Sequence changes in a minibinder against Aquificota superoxide dismutase

The target was superoxide dismutase from Aquificota: MKKLVLSAVIATSFLFYKGASAHCEVPCGIYNDEMRIHQLQEYILTIEKSMRAIQELSKGLSDPLTLNQVVRWIDNKEKHAKLIQKIVWQYFFTQRVKPVDPKDKEKYKKYLKELELLNKLSFYAMKAKQSISLDVVEKLRETLEAFEEIYFGKEHIEEHHKKHKE

The starting binder was: GHHMSRAERRAARRAAIAMNRLKIRVAEYYIRLLTKELRKLRAARPTSKKKRRERDDDIRIVLLLLRIFYFARRMARRDLAAALAQ

Co-folded model of the target and the binder:
């Protein structure tokens, strides 16, 4: 009896495992959503840092070493803008923001707003590849904040803000 | 997103088929063992109130595990059908 129960419990772990190709190693849902938002915030910060470095170093482009550093910062900026687009399309658009029956008017309105904001995130990430303007960074931040609010709701955002104030 | 080749897609499909067939075999193995254990527990004649309570608790545990393995088998059968349909 005891050995059978123990081996059966171990077997349930195998049977419910999604395999090595699972794109979510922690329970999917609200925790994975919050991790992806944190990644997007971090990528926006990295883009900002890259843009500031390009602007500062561009004052000395006659120096070949400075030119080489600027090229590396441009690559870093564009790489992180691509990472934003990857999360927007492969995670949120493909897996989390699901079509809603138009007859459910409140859910449908929320769904359309989520799509608009995901599209704007991808658009401003594209503009960040093409620009060093910090205005683009501000647009990315504003759009991400608006998406977080509609996706998680006001009550969830308020709880998150309380944790940061401590 | 990496673009998968035709060969990579076929290999992934074969791996999914093999994995879900294995899950079904494991679930069916434990369903057989737990069903046998349940029959033994129901046929037992406990000689005390304490032993009767322990037998009844064991029956509850076995019934819970059977529900879990039936569910796991159902899920693996659905995933197998999806993989075969690709």
């Amino acid at each position: 009896m005891k050995k059978l129960v123990l081996s059966a419990v171990i077997a349930t772990s195998f049977l419910f495992y999604k395999g090595a190709s699972a794109h979510c190693e922690v329970p999917c849902g609200i925790y994975n959503d919050e991790m992806r938002i944190h990644q997007l915030q971090e990528y926006i910060l990295t883009i900002e840092k890259s843009m500031r470095a390009i602007q500062e170093l561009s004052k000395g482009l006659s120096d070949p070493l400075t030119l080489n550093q600027v090229v590396r910062w441009i690559d870093n900026k564009e790489k992180h803008a691509k990472l934003i687009q990857k999360i927007v399309w492969q995670y949120f658009f493909t897996q989390r923001v699901k079509p809603v029956d138009p007859k459910d008017k409140e859910k449908y309105k929320k769904y359309l707003k989520e799509l608009e904001l995901l599209n704007k995130l991808s658009f401003y990430a594209m503009k960040a590849k093409q620009s060093i303007s910090l205005d683009v960074v501000e647009k990315l931040r504003e759009t991400l904040e608006a998406f977080e609010e509609i996706y998680f709701g006001k009550e969830h955002i308020e709880e998150h803000h309380k944790k940061h104030k401590e | 997103g990496h673009h998968m080749s035709r060969a990579e897609r076929r290999a992934a499909r074969r791996a999914a088929i093999a994995m879900n067939r294995l899950k079904i075999r494991v679930a069916e193995y434990y369903i057989r063992l737990l069903t046998k254990e349940l029959r033994k527990l129901r046929a037992a004649r406990p000689t005390s109130k304490k032993k009767r309570r322990e037998r009844d608790d064991d029956i509850r545990i076995v019934l819970l595990l059977l529900r879990i393995f039936y569910f796991a088998r159902r899920m693996a059968r659905r995933d197998l059908a999806a993989a075969l349909a690709q």

All structures, and the effect of each change, were inferred from computational predictions rather than measured.

1. The first design made Y70R in the binder's second helix, and predicted affinity stayed about the same. An aromatic ring became a flexible, positively charged side chain, but neither version could be placed reliably on the target, so there were no contacts to compare. The starting sequence remained the current lead.

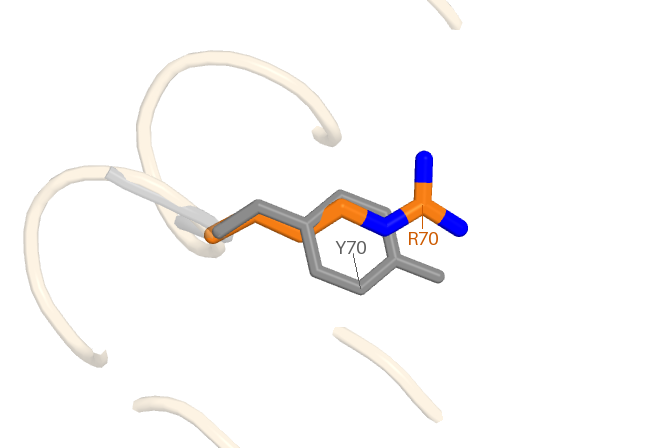
Y70R, with the old binder overlaid on the new pose and no target residue near enough to draw; close-ups show old side chains in gray, new ones in orange and target residues in blue. Throughout, dashed lines are the polar contacts of just the one model drawn; the discussion ignores those that don't recur across predictions.

2. K23L, in the first helix, was predicted to be harmful and was dropped. It exchanged a long, charged side chain for a branched hydrophobic one. With the binding mode uncertain before and after, no contact could explain the decline.

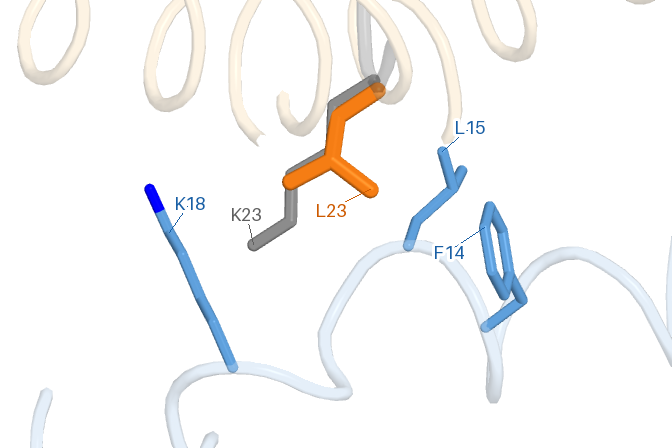
K23L near target Phe14, Leu15 and Lys18, with the old binder overlaid on the new pose.

3. V62A, L65K and A72K together decreased predicted affinity. They made the second helix less hydrophobic and more positive, possibly removing useful nonpolar surface, though there was still no dependable complex to check that against. None was kept.

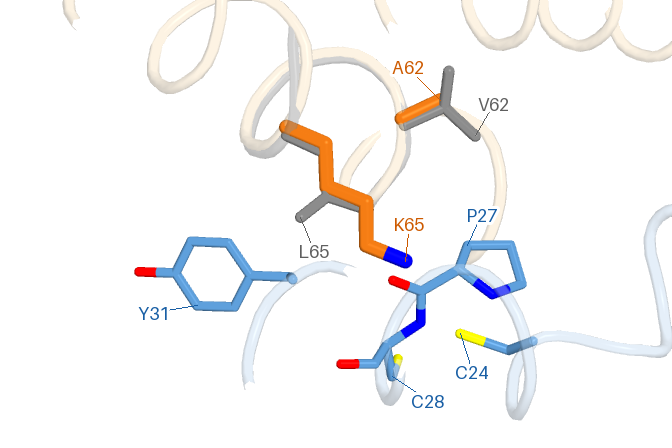
L65K and V62A with target Cys24, Pro27, Cys28 and Tyr31, the old binder superposed on the new pose.

4. Combining M19L, Y30F and E37Q in the first helix with L65F in the second had a roughly neutral predicted effect. These fairly conservative changes removed a hydroxyl and a charge and added a ring, but the binder's placement stayed unresolved. The starting sequence was retained.

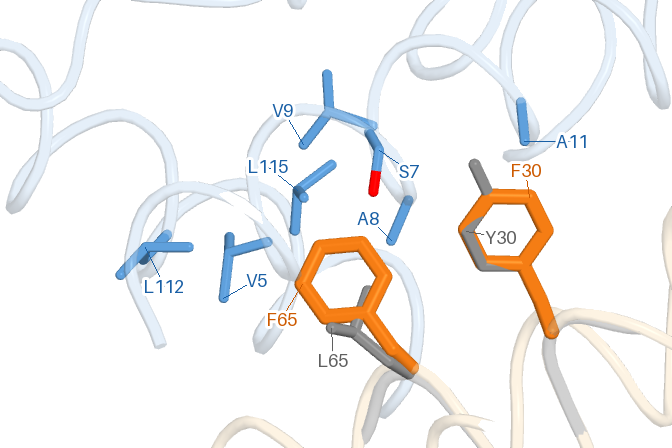
Y30F and L65F with target Val5, Ser7, Ala8, Val9 and Ala11, the old binder superposed on the new pose.

5. G1S at the N-terminus, K23Y and V26L in the first helix, and F69Y in the second were expected to reduce affinity. Binder Lys23 had also been replaced in design 2, but with several changes and no trustworthy pose, the cause here remained open. The set was discarded.

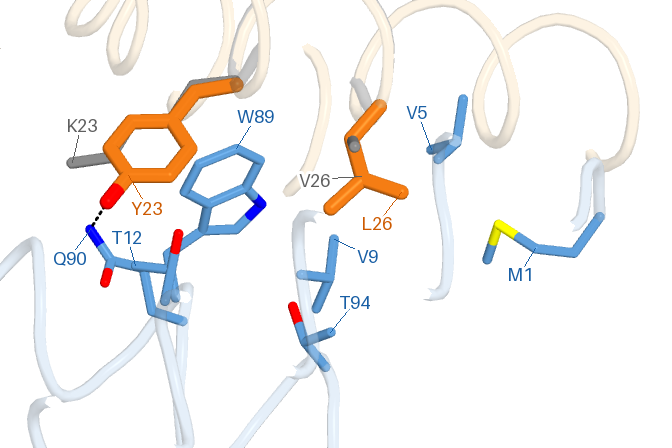
K23Y and V26L with target Met1, Val5, Val9, Thr12 and Trp89, the old binder overlaid on the new pose.

6. With T35K and R42W in the first helix and D56Y and A72V in the second, predicted affinity increased. A well-defined complex now emerged. Binder Trp42 lay against target Ile44, Leu45, Glu48, Val137 and Arg141, while binder Tyr56 met target Leu45 and Lys49. Broad aromatic rings plausibly suited this mix of aliphatic residues and long charged side chains. Binder Val72 nestled against target Leu15 and Phe16, and binder Lys35 formed a salt bridge with target Glu145. No single change could claim the gain, and all four entered the current lead.

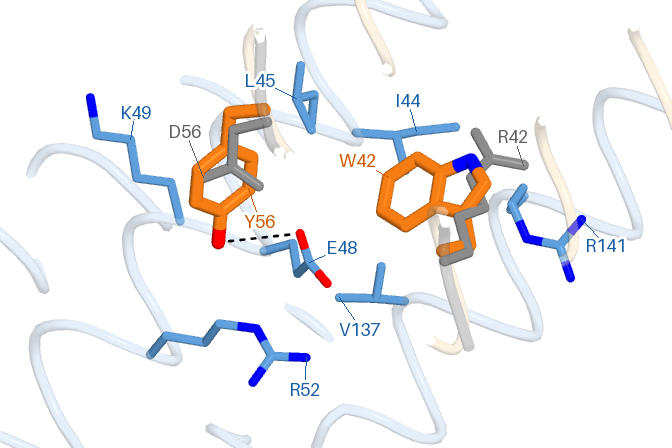
R42W and D56Y with target Ile44, Leu45, Glu48, Lys49, Val137 and Arg141, the old binder overlaid on the new pose.

7. A85I, at the end of the second helix, was predicted to be harmless but of no real benefit. Neither alanine nor isoleucine made lasting contact with the target, so the added bulk probably had nothing to bury against. Elsewhere, binder Val72 lost touch with target Leu15. Alanine stayed.

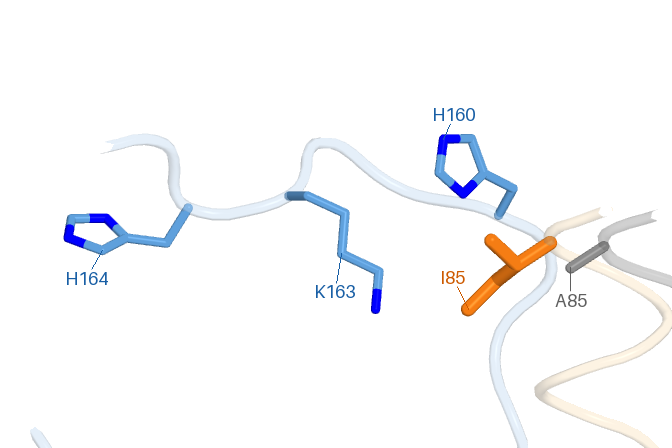
A85I with target His160, Lys163 and His164.

8. Y70R was made again, now on the sequence from design 6, and its predicted effect was positive. Tyrosine had simply rested against target Glu148, whereas arginine kept that contact and added a salt bridge, a likely source of the gain. Nearby, binder Arg67 left target His38 and hydrogen-bonded to target Gln41, and binder Phe71 reached target Glu34. The contrast with design 1 suggested that this charge paid off only once the binder had a defined position. Arg70 joined the current lead.

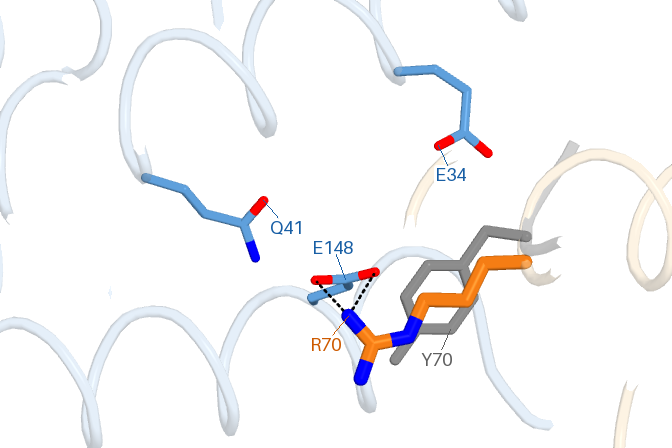
Y70R with target Glu34, Gln41 and Glu148.

9. Y30N in the first helix, with Y56Q, V62F and L63T in the second, sharply decreased predicted affinity. The binder no longer had a reliable pose. Its Tyr30 had covered target Leu4, Ser7, Ala8 and Ala11 and hydrogen-bonded to Ser7, a span that asparagine probably could not match. Binder Tyr56 had touched target Leu45 and Lys49 and hydrogen-bonded to Glu48, while binder Val62 and Leu63 had met target Met1 and Gln41, respectively. The damage could not be traced to one position, and nothing was carried forward.

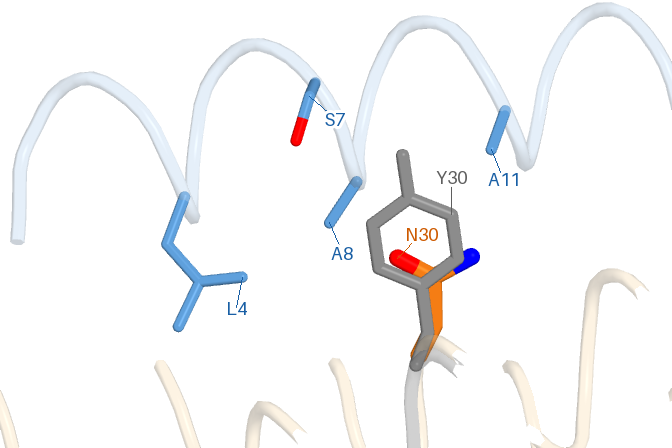
Y30N with target Leu4, Ser7, Ala8 and Ala11, the variant overlaid on the earlier pose.

10. D58V, R67A and A76I, all in the second helix, were expected to enhance affinity. Binder Val58 offered target Met1 a nonpolar partner in place of aspartate, and binder Ile76 reached target Leu15, where alanine had made no consistent contact. Binder Arg67 gave up salt bridges to target Glu34 and Glu148, a hydrogen bond to Gln41 and packing with Ile37, leaving alanine against target His38. The pose shifted, bringing binder Lys23 onto target Phe14 and binder Glu28 and Ile31 onto target Glu155. Better hydrophobic matching and the new fit may have outweighed the lost polar contacts. This design became the current lead.

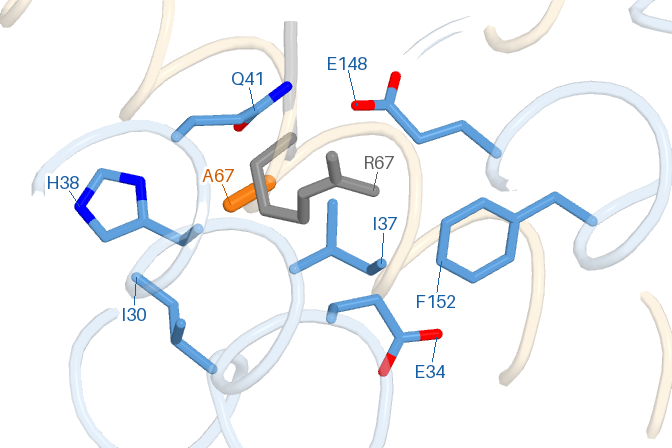
R67A with target Glu34, Ile37, His38, Gln41 and Glu148.

11. The predicted effect of L38M in the first helix plus Y56E and R74V in the second was strongly negative. Binder Leu38 had only grazed target Gln41, and methionine found no regular partner. Binder Glu56 preserved tyrosine's packing partners and even added a salt bridge to target Lys49. Binder Val74, however, touched target Ile30 instead of pairing with Glu34 as arginine had. That lost charge pair was one plausible cause, alongside lost packing with target Phe152 and Glu155. The current lead stood.

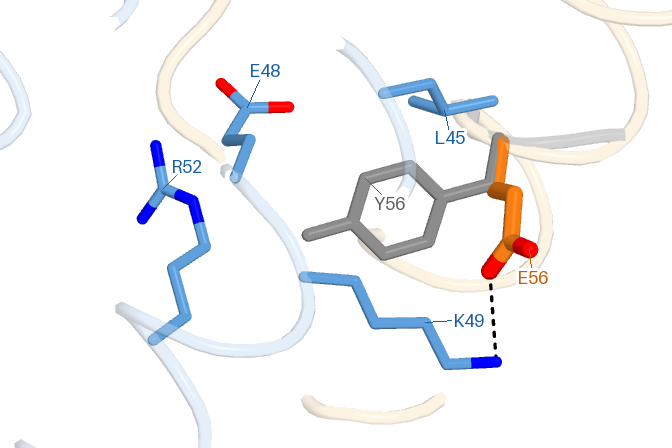
Y56E with target Leu45, Glu48, Lys49 and Arg52.

12. R74W on its own was predicted to be very harmful. Tryptophan lay against target Cys24 and Tyr31, but the salt bridge to target Glu34 disappeared. The binder also moved, drawing its Glu28 and Ile31 off target Glu155 and its Val62 off target Met1. This isolated change suggested that the charge pair helped hold the binder in register, a job that new hydrophobic contacts could not take over. Arg74 was kept.

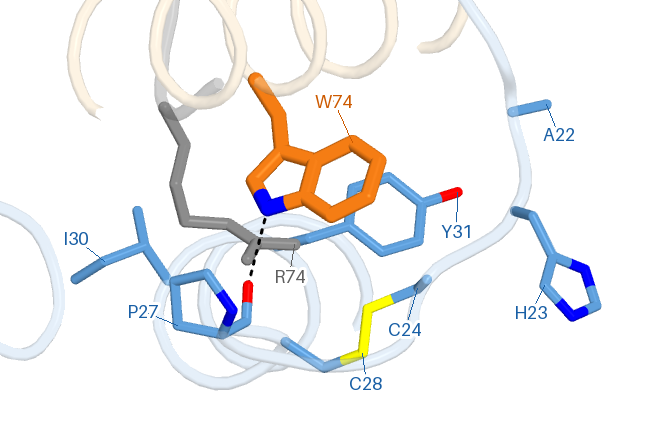
R74W with target His23, Cys24, Pro27, Ile30 and Tyr31.

13. E28R and K35T in the first helix, with A67R and V72A in the second, were expected to reduce affinity greatly. No dependable binding mode remained. Binder Glu28 had contacted target Glu155 and His156, Lys35 had paired with target Glu149, Ala67 had sat against target His38, and Val72 had met target Leu15 and Phe16. Since earlier leads had docked with Arg67, the other changes or their combination seemed likelier explanations. All four were set aside.

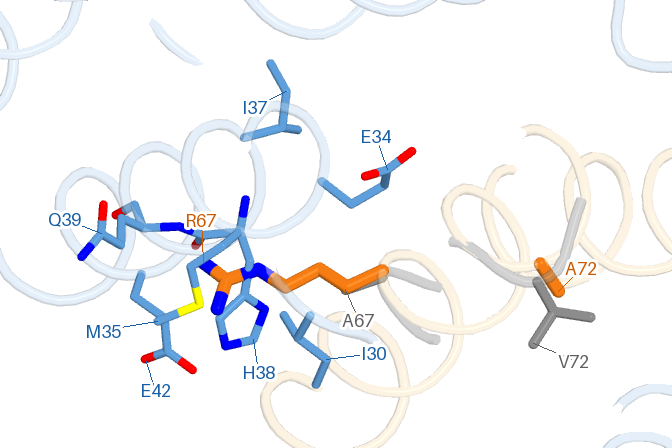
V72A and A67R with target Glu34, Ile37, His38 and Glu42, the variant overlaid on the earlier pose.

14. I31V and E37F in the first helix, together with I59V and R73V in the second, brought a large decrease in predicted affinity. Binder Ile31 had packed against target Glu155 and binder Arg73 had formed a salt bridge with it, but neither of the shorter valines held a target contact. Binder Phe37 kept glutamate's contact with target Leu4 but not Met1, while binder Val59 still touched target Leu45. The pose shifted, perhaps because the hold on Glu155 was released. These changes were not adopted.

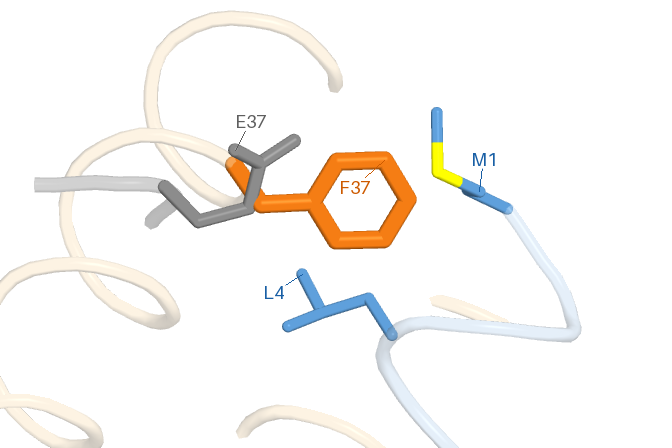
E37F with target Met1 and Leu4.

15. W42R in the first helix and Y56D, F69N and V72L in the second were predicted to be severely harmful. Binder Arg42 lost tryptophan's contacts with target Ile44 and Leu45 and put a positive charge beside target Arg141. Binder Asp56 no longer reached target Leu45 or Lys49. Binder Phe69 had spread over target Ala8, Ala11, Thr12 and Leu15, whereas asparagine merely brushed the last two. Binder Leu72 kept valine's partners. Removing so much aromatic surface probably undermined both hydrophobic patches, and the current lead was unchanged.

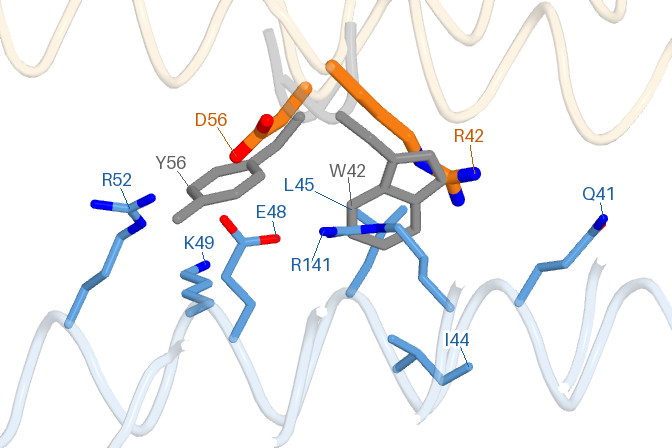
W42R and Y56D with target Ile44, Leu45, Glu48, Lys49 and Arg141.

16. For R25I, R39N and W42Q in the first helix plus L63Q in the second, predicted affinity decreased steeply. Binder position 25 lost only a glancing contact with target Ile157, but position 39 lost a salt bridge to target Glu145. Binder Gln42 touched target Arg141 without covering Ile44 or Leu45. Binder Gln63 retained target Gln41 but lost Glu42 and a backbone hydrogen bond to target His38, and the pose moved. The result again fitted a need for hydrophobic bulk at binder position 42, without isolating it. The design was dropped.

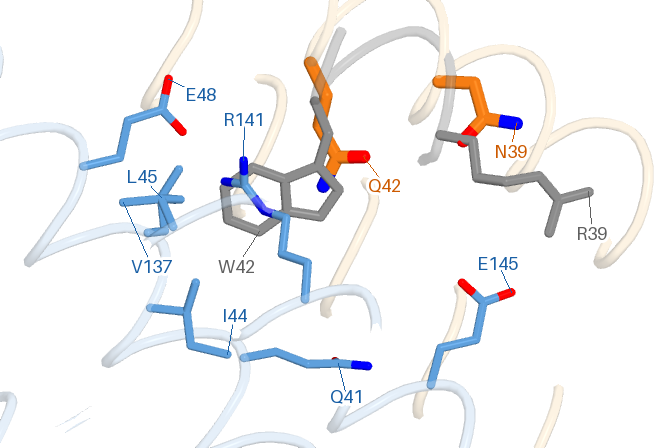
W42Q and R39N with target Ile44, Leu45, Val137, Arg141 and Glu145.

17. V72M, a single change in the second helix, had a negative predicted effect. Methionine kept valine's contacts with target Leu15 and Phe16 and added Thr12, yet binder Glu28, Ile31 and Arg73 all lost their interactions with target Glu155. The longer side chain may have nudged the interface enough to cost more elsewhere than it gained locally. Valine was retained.

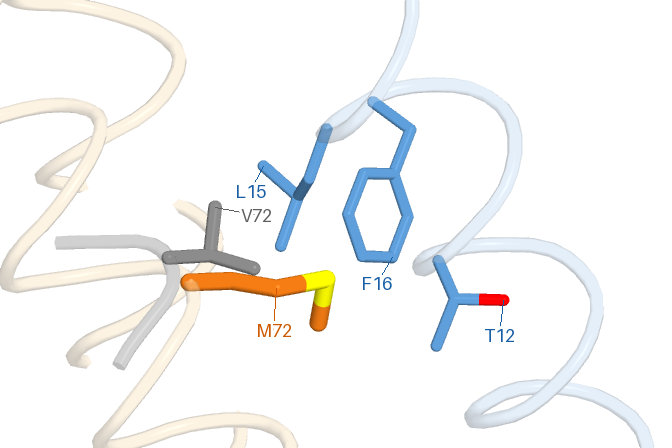
V72M with target Thr12, Leu15 and Phe16.

18. W42R in the first helix, with V72L and D79E in the second, was expected to reduce affinity by a wide margin. Binder Arg42 formed a salt bridge with target Glu145, but again abandoned Ile44 and Leu45 and sat near the like charge of target Arg141. Binder Leu72 added target Thr12, while binder Glu79 only skimmed target Lys18, with which aspartate had formed a salt bridge. The pose shifted and packing on target Glu155 was lost. The new contacts apparently could not compensate, and the changes were discarded.

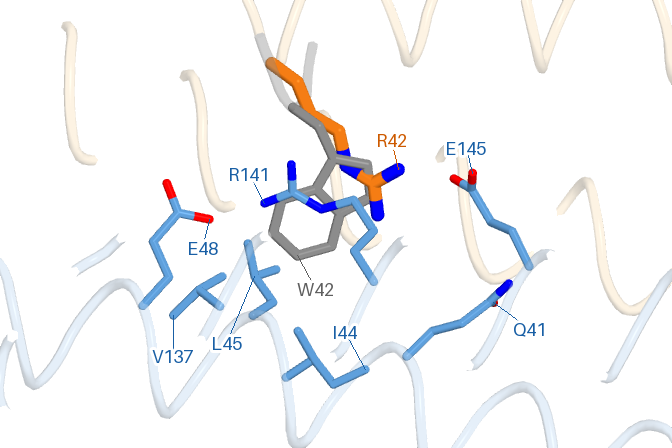
W42R with target Ile44, Leu45, Arg141 and Glu145.

The best design overall was design 10, carrying T35K, R42W, D56Y, D58V, R67A, Y70R, A72V and A76I. It had a confidently modelled interface and far higher predicted affinity than the start.

Its sequence was: GHHMSRAERRAARRAAIAMNRLKIRVAEYYIRLLKKELRKLWAARPTSKKKRRERYDVIRIVLLLLAIFRFVRRMIRRDLAAALAQ

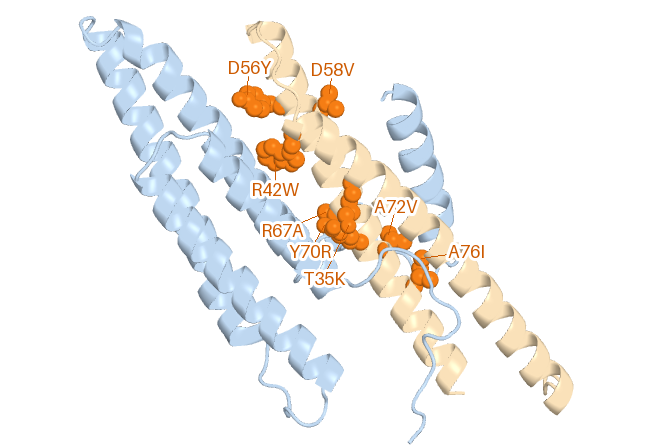
The whole final complex, with the target in pale blue, the binder in pale orange and side chains that differ from the start as orange spheres.

The predictions favored a binder that covered two hydrophobic areas of the target. Around target Ile44 and Leu45, that meant aromatic side chains at binder positions 42 and 56. Along the target's N-terminal stretch from Met1 to Phe16, it meant the rings of binder Tyr30 and Phe69, supported by aliphatic Val58, Val72 and Ile76. Most of these preferences came from grouped changes, so their individual weights remained uncertain.

The target's acidic surface was best matched by positive side chains, most clearly binder Arg70 against target Glu148 and binder Arg74 against target Glu34, each tested alone. The favored fit also placed a small alanine at binder position 67 against target His38, and gathered binder Glu28, Ile31 and Arg73 around target Glu155.

The predictions argued against replacing the aromatics at binder positions 30, 42, 56 and 69 with polar or charged residues, trading Arg74 for a hydrophobic residue, or lengthening Val72. An extra local contact was a poor bargain in these models when the binder lost its hold elsewhere.